# Minibinder mutations against a Legionella RES domain-containing protein

Target sequence: MSIWFRGAQNQQAEVVFSGDGGLYVAGRWNNKGTKAIYCSQSISLCTLEWLSHNGLSVSGFSYYKFSIEIPDELIIKYIIDDLPKEWKNTPSPNSNRDFAAKNFYNPKEYLAMSIPSVMVPEEFNLVINPLHAAFEQAKKTIRILGLFITPNR

Starting binder sequence: MTKEELKDKIAKLLKEKFGITDAYLYYDFDGEATFLNVEIKDPDAKELAKEMAEEFRKELDPEDVEAIFPYTDKKGYADVFIAIR

A model of the two together, with the target as the first chain:
């Protein structure tokens, strides 16, 4: 059992962990039309990922911190050598989405995959497939950890 | 268009086209995507959210916006999500 973290402006865990955004927009590891829930191995990595999307706006923003517990046996772990050569590229390459579809989503053996962070490759992000049967049990472990507020200076 | 300009434009559209002044407007993220959420507390909000999504599609430049879709939850809230490019 490992604990993973996600931040959102929305307070409702059902919305935050729906993965519904992936139905409409591709991510680094999901094709458009595939539900995906992105988490990080630590609150600090989660915050770094959040700040990278907002830029350095350090005042007047906040987000709710969430945790979810995932059984380790249901996580397929990828290391850099497993990934497409261009995996770190920006904008994210189709080869990442094809890799995830072929190796993670289509077999549907695992609830989640852990992948090196582009921002901190020594650390891991997690992508959860909410359509995996084990997600119903994992959902029960979701906790709201409180509000993160940037310093207001 | 900046995030602030989009937020202001949506607030103006809500007021002028729908008479709504109390929606919550905030940015959120999912993977690499950034969403402006337009959150409305209203028991009949599902139909209104669909109408708002259609009006936003008419008024917003597709070069600025990847997708616009309504989302409703169990507790009498309706959301319209605007994914920005």
């Amino acid at each position: 059992m490992s604990i993973w973290f996600r931040g959102a402006q929305n307070q409702q865990a059902e919305v935050v962990f729906s993965g519904d955004g992936g139905l409409y927009v591709a991510g680094r590891w999901n094709n458009k039309g595939t539900k995906a829930i992105y988490c990080s191995q630590s609150i600090s990595l989660c915050t770094l990922e959040w700040l990278s999307h907002n830029g350095l706006s350090v005042s007047g923003f906040s987000y709710y911190k969430f945790s979810i517990e995932i059984p380790d046996e249901l996580i397929i772990k990828y290391i850099i050598d497993d990934l497409p050569k261009e995996w770190k590229n920006t904008p994210s390459p189709n080869s990442n989405r094809d890799f995830a579809a072929k190796n993670f989503y289509n077999p549907k053996e695992y609830l989640a995959m852990s992948i090196p962070s582009v921002m901190v490759p020594e650390e891991f992000n997690l992508v959860i497939n909410p359509l995996h049967a084990a997600f119903e049990q994992a959902k029960k472990t979701i906790r709201i950890l409180g509000l993160f507020i940037t310093p207001n200076r | 268009m900046t995030k602030e300009e989009l937020k202001d434009k949506i607030a103006k559209l809500l007021k002028e086209k729908f008479g709504i002044t109390d929606a919550y407007l905030y940015y959120d993220f999912d993977g690499e995507a950034t969403f402006l959420n337009v959150e409305i507390k209203d028991p009949d909000a599902k139909e209104l959210a669909k109408e708002m999504a259609e009006e936003f599609r008419k008024e917003l430049d597709p070069e600025d916006v990847e997708a616009i879709f309504p989302y409703t939850d169990k507790k009498g809230y309706a959301d319209v999500f605007i994914a920005i490019r």

The site includes a target segment from Arg6 to Gln12, a stretch from Glu14 to Arg28, and a helix bearing Trp50, His53 and Asn54. The binder faces it with four strands and a loop. All structures and effects on binding are computed from a model's assessment of the interface, not measured. Each mutant is made from the running best, initially the starting binder.

## The strands and the loop after strand 1

Where does p.Tyr27Asn/p.Gly31Gln/p.Phe69Leu land relative to the running best?

Result: Far below it in predicted binding. Binder Phe69 rests against target Tyr24, while Tyr27 and loop residue Gly31 only graze the target. The mutant cannot be placed reliably, so a lost ring contact or a crowded loop is only a possible cause.

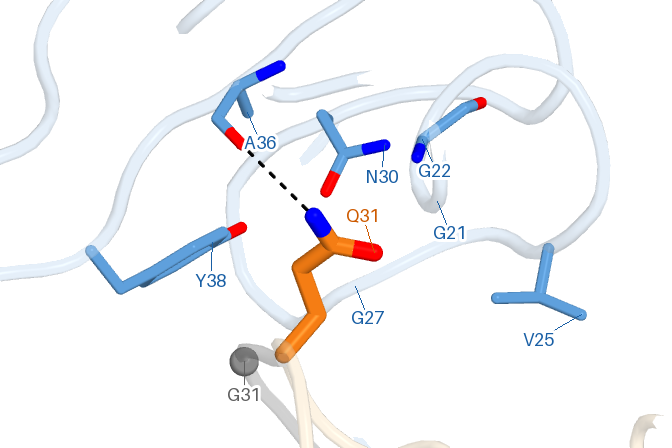
Binder p.Gly31Gln near target Val25, Gly27 and Tyr38, with the old residue gray, the new one orange and target residues blue. These views use one predicted model apiece and draw its polar contacts as dashes; the description keeps to bonds found in a majority of the models.

Is binding increased, decreased or unchanged by p.Glu39Ala/p.Tyr71Phe/p.Phe81Asp?

Result: Essentially unchanged, as predicted. Binder position 71 keeps target Val15 but loses Asp20, and positions 39 and 81 make no lasting contact. A hydrogen bond to target Asn10 passes from binder Tyr26 to Asn37. The contact of binder Phe81 with target Val15 seems dispensable here.

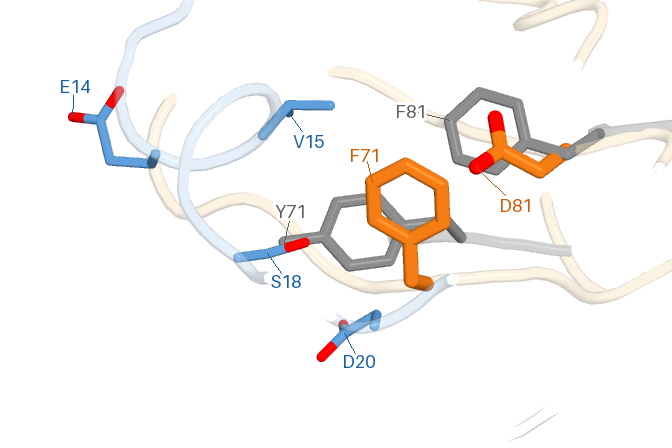
Binder p.Tyr71Phe/p.Phe81Asp near target Glu14, Val15, Ser18 and Asp20.

Imagine a binder differing from the running best only by p.Phe29Val/p.Glu66Leu. How would its affinity compare?

Result: Lower predicted affinity, with no dependable placement. Binder Phe29 on strand 1 lies against target Trp50, His53 and Asn54, and binder Glu66 against target Val25. Valine may be too short to reach the helix, though either mutation could be responsible.

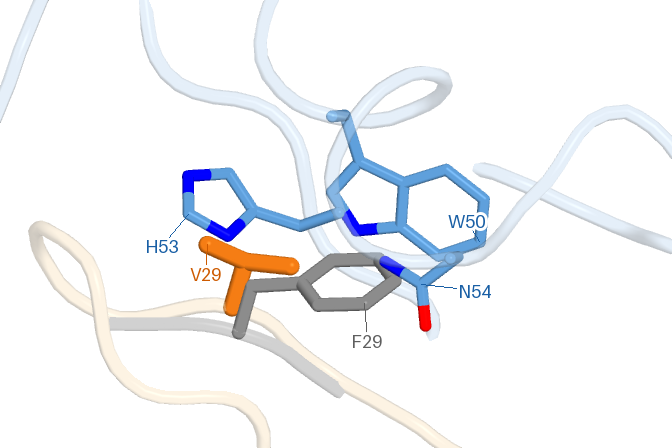
Binder p.Phe29Val near target Trp50, His53 and Asn54.

Claim: p.Tyr26Asn/p.Ala83Asp binds better than the running best. Agree or disagree?

Result: Disagree; it is predicted to bind far worse, and its position is uncertain. Binder Tyr26 covers target Gln9 and Asn10, hydrogen bonding to the latter. Asparagine offers less surface, and binder Asp83 could bring an unfavorable charge near nonpolar target Val25.

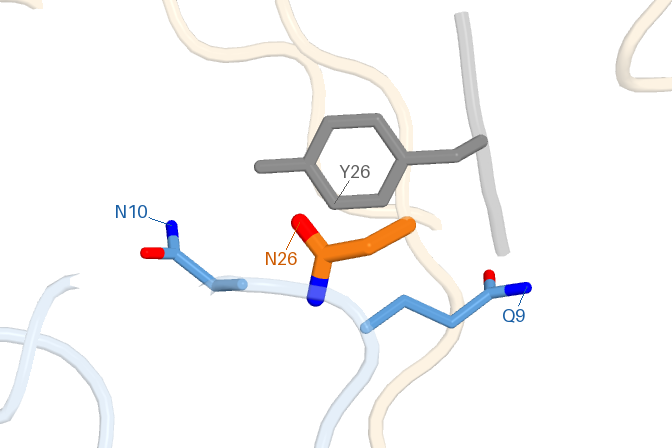
Binder p.Tyr26Asn near target Gln9 and Asn10.

Where does p.Asp28Glu/p.Phe29Leu/p.Glu32Asp stand against the running best?

Result: On par in predicted binding. Binder Glu28 preserves the hydrogen bonds to the backbone of target Gln9 and Asn10, and binder Leu29 still reaches target Trp50 and His53. Binder Asp32 trades the salt bridge with target Arg28 and the bond to Ser92 for hydrogen bonds to the Arg28 backbone and His53.

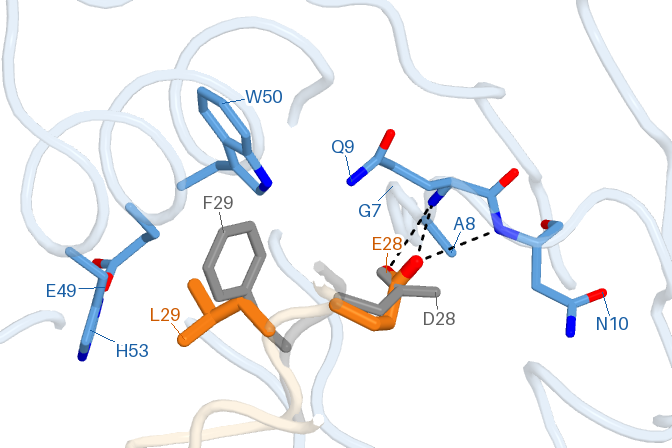
Binder p.Asp28Glu/p.Phe29Leu near target Gln9, Asn10, Trp50 and His53.

Does p.Glu32Trp/p.Glu66Arg/p.Ala83Leu increase binding, decrease it or leave it unchanged?

Result: Predicted binding is greatly decreased. The binder loses the acid that pairs with target Arg28 and gains bulk at two positions facing target Val25. Crowding there is plausible, but no trustworthy bound structure emerges to confirm it.

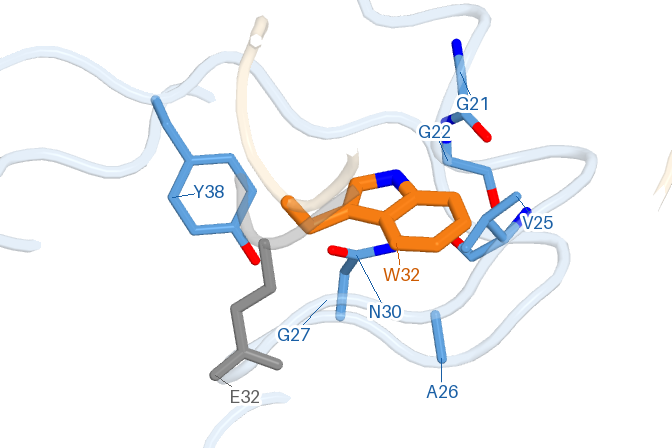
Binder p.Glu32Trp, laid onto the earlier design's pose, with target Val25, Ala26, Gly27 and Tyr38.

Suppose the only changes are p.Tyr27Trp/p.Glu32Pro. How would affinity compare?

Result: Lower in the prediction, with the binding arrangement unresolved. Proline cannot form binder Glu32's salt bridge to target Arg28 and may distort the loop. Tryptophan also enlarges binder position 27, which previously only brushes target Gln9.

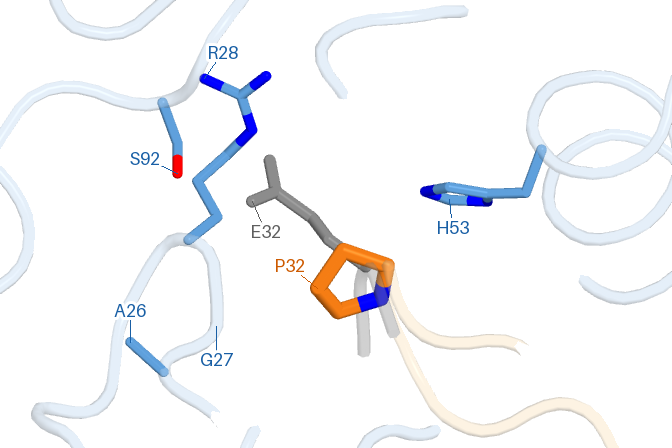
Binder p.Glu32Pro near target Arg28, His53 and Ser92.

Claim: p.Tyr26Leu/p.Phe69Asp improves on the running best. Agree or disagree?

Result: Disagree; modelled binding is worse. The binder gives up one aromatic ring against target Gln9 and Asn10 and another against target Tyr24. Either loss could matter, and the new contacts cannot be assigned reliably.

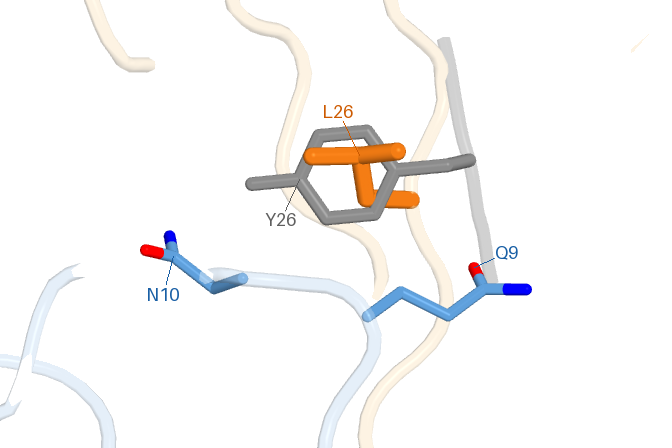
Binder p.Tyr26Leu near target Gln9 and Asn10.

Where does p.Phe29Glu/p.Glu39Asp/p.Phe69Ile land relative to the running best?

Result: Below it in predicted binding, without a settled placement. A charged residue at binder position 29 probably suits the ring of target Trp50 poorly, and binder position 69 again loses its own ring. Binder Glu39 has little contact to lose.

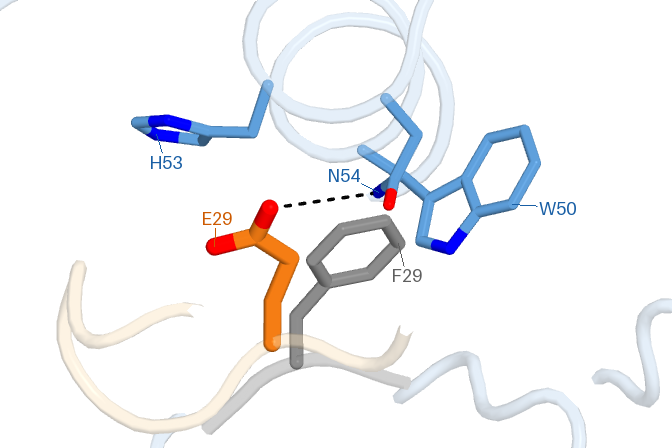
Binder p.Phe29Glu near target Trp50, His53 and Asn54.

Should binding after p.Glu32Trp/p.Asp79Leu be classed as increased, decreased or unchanged?

Result: About unchanged in the prediction. Binder Trp32 lies against target Arg28 and His53, and binder Leu79 on strand 4 reaches target Val15. These contacts may offset the lost salt bridge and hydrogen bonds. Tryptophan alone therefore seems unlikely to explain the earlier large drop involving p.Glu32Trp.

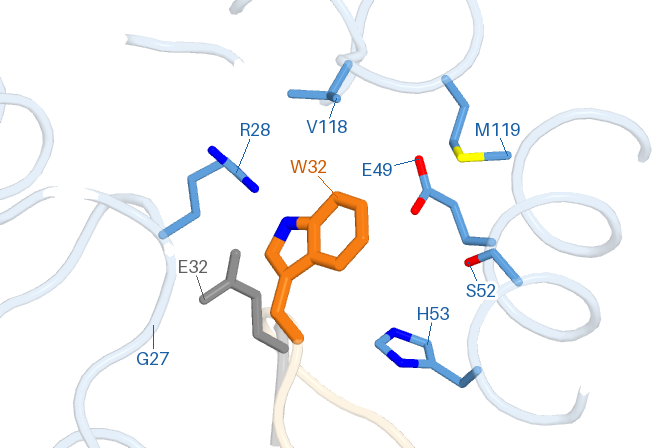
Binder p.Glu32Trp near target Gly27, Arg28 and His53.

Imagine the running best carrying p.Asp30Gln/p.Phe69His. How would its affinity compare?

Result: Comparable predicted affinity. Binder Gln30 still touches target Arg6, while binder Asp28 takes over the salt bridge. Binder His69 keeps the contact with target Tyr24, suggesting that another flat ring can stand in for phenylalanine.

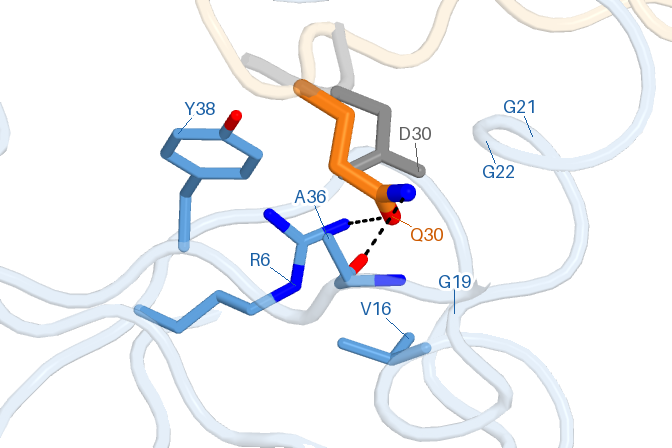
Binder p.Asp30Gln near target Arg6, Ala36 and Tyr38.

## The loop and strand 3

Claim: p.Glu32Asp/p.Asp73Gly is a better binder than the running best. Agree or disagree?

Result: Agree; it is predicted to bind better and becomes the running best. Binder Asp32 keeps the salt bridge to target Arg28 and hydrogen bonds to His53 in place of Ser92. Binder position 73 has no persistent contact before or after, although removing an acid near target Glu14 and Asp20 might ease repulsion. Neither mutation can be credited alone.

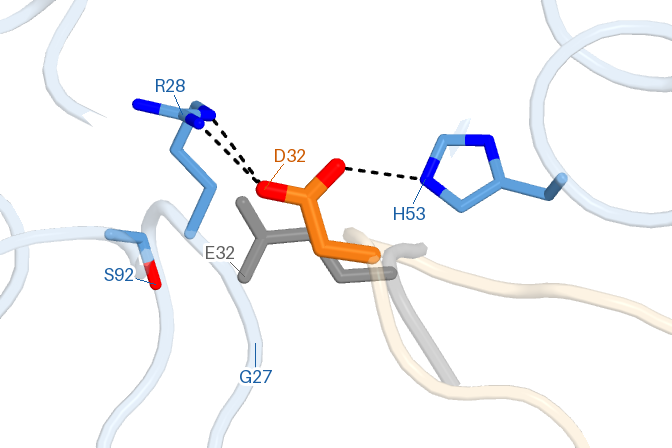
Binder p.Glu32Asp near target Arg28, His53 and Ser92.

Where does p.Lys3Arg/p.Tyr24Arg/p.Tyr71Gln stand against the running best?

Result: Above it in predicted binding, so all three mutations carry forward. Binder Gln71 hydrogen bonds to target Asp20, whereas the tyrosine bonds to the backbone of target Glu14. Binder positions 3 and 24 lose their bonds to the backbone of target His53 and Gln9, respectively, while binder Asp28 regains its hold on target Ala8 and Gln9. These mixed changes single out no cause.

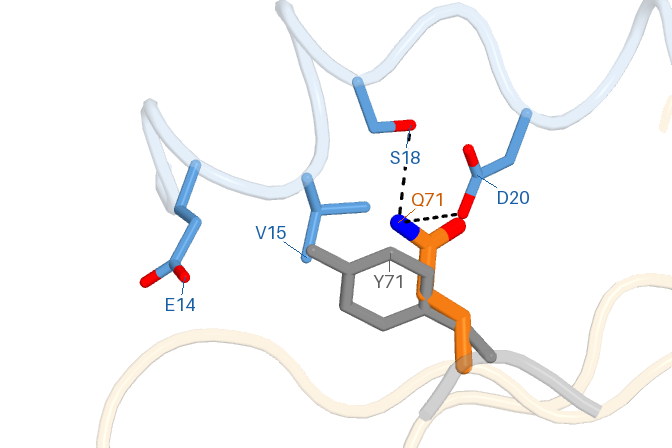
Binder p.Tyr71Gln near target Glu14, Val15, Ser18 and Asp20.

Is binding increased, decreased or unchanged by p.Gly31Thr/p.Gly73Tyr?

Result: Roughly unchanged, as computed, and neither mutation is kept. Binder Tyr73 spreads over target Glu14, Val15, Ser18 and Asp20, hydrogen bonding to the last two, while binder Thr31 only skims the surface. Lost interactions, including binder Phe29 against target Trp50 and the salt bridge to target Arg28, may cancel the gain.

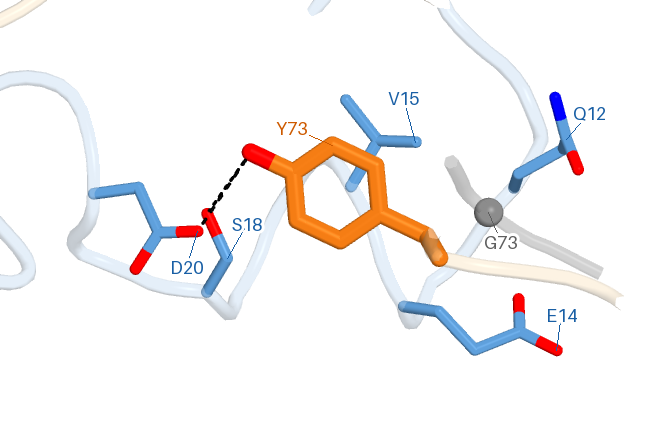
Binder p.Gly73Tyr near target Glu14, Val15, Ser18 and Asp20.

## Strand 1 and the rest of the sheet

Suppose the running best acquires p.Asp28Trp/p.Phe69Ile. How would its affinity compare?

Result: Far lower predicted affinity, with no credible docked arrangement. Tryptophan cannot accept the hydrogen bonds that binder Asp28 receives from the backbone of target Gln9 and Asn10, and may not fit. Losing the ring opposite target Tyr24 could also contribute.

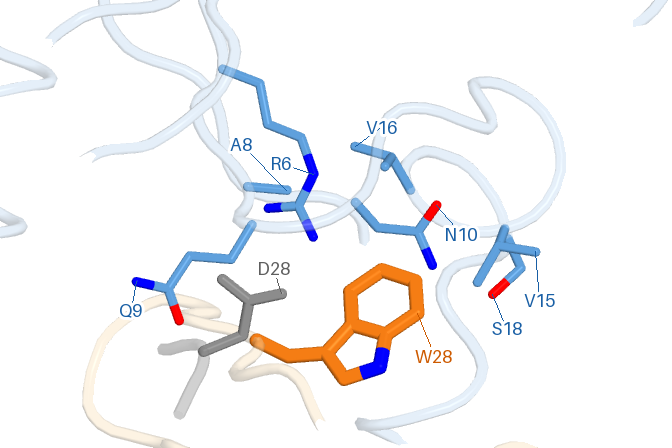
Binder p.Asp28Trp near target Arg6, Ala8, Gln9 and Asn10.

Claim: p.Phe29Leu/p.Asp79Phe binds better than the running best. Agree or disagree?

Result: Agree; predicted binding is far better, and this becomes the running best. Binder Phe79 replaces hydrogen bonds to target Asn10 and Gln12 with a ring lying across both and Val15. Binder Leu29 keeps target Trp50 and His53 and adds Glu49. The gain comes despite losing the salt bridge to target Arg28. Since p.Phe29Leu also appears in a neutral mutant, Phe79 may matter more, but its effect is not isolated.

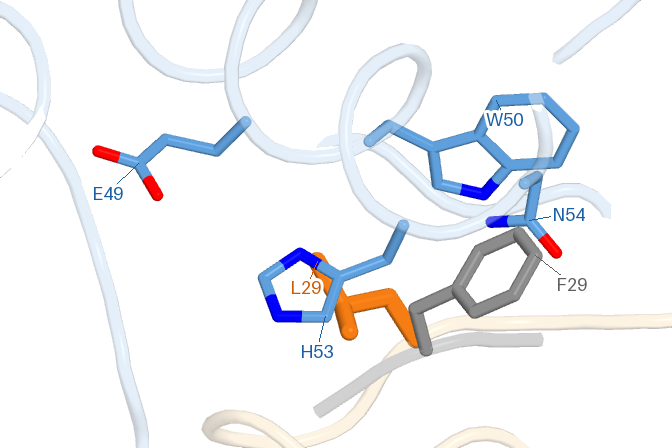
Binder p.Phe29Leu near target Glu49, Trp50, His53 and Asn54.

Where does p.Asp28Glu/p.Leu29Tyr land relative to the running best?

Result: Below it in predicted binding. Binder Glu28 keeps the aspartate's contacts, but binder Tyr29 loses target Glu49 and Trp50, retaining only His53. A poor fit of the larger, hydroxyl-bearing ring is the likelier explanation.

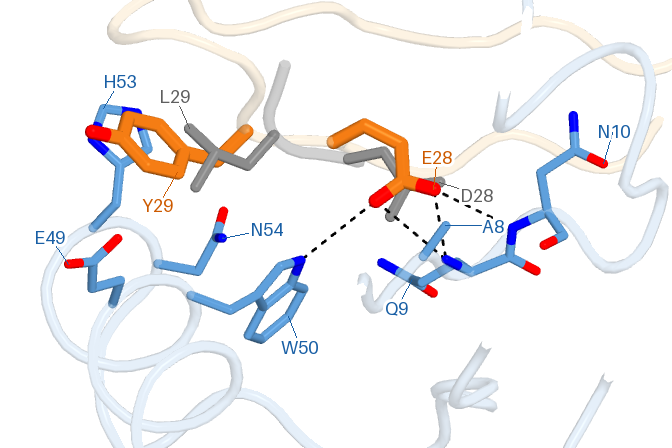
Binder p.Asp28Glu/p.Leu29Tyr near target Gln9, Asn10, Glu49, Trp50 and His53.

## The whole interface

The best design carries p.Lys3Arg/p.Tyr24Arg/p.Phe29Leu/p.Glu32Asp/p.Tyr71Gln/p.Asp73Gly/p.Asp79Phe and is predicted to bind far better than the start, with a confidently modelled interface.

Final binder sequence: MTREELKDKIAKLLKEKFGITDARLYYDLDGDATFLNVEIKDPDAKELAKEMAEEFRKELDPEDVEAIFPQTGKKGYAFVFIAIR

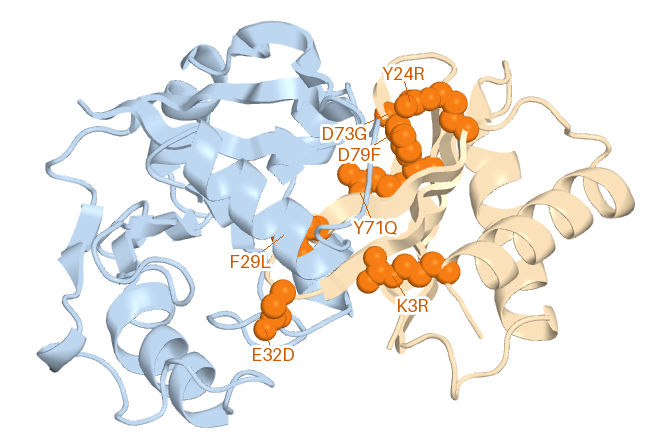
The final complex, with the target pale blue, the binder pale orange and side chains that differ from the start as orange spheres.

Because the mutations come in groups, preferences at single positions are inferences. On binder strand 1, the predictions favor tyrosine at 26 and an acid at 28 against target Gln9 and Asn10, with leucine or phenylalanine at 29 against target Trp50 and His53. Elsewhere they favor an aromatic ring at binder position 69 beside target Tyr24, and phenylalanine at 79 across target Asn10, Gln12 and Val15.

Binder Asp32 near target Arg28 and binder Gln71 near target Ser18 and Asp20 accompany predicted gains, though both positions tolerate alternatives, and a salt bridge to target Arg28 appears optional.

The predictions disfavor binders with asparagine or leucine at 26, tryptophan at 28, valine, glutamate or tyrosine at 29, proline at 32, or no ring at 69. Replacements of binder Tyr27, and of binder Glu66 and Ala83 facing target Val25, also occur only in mutants predicted to bind worse.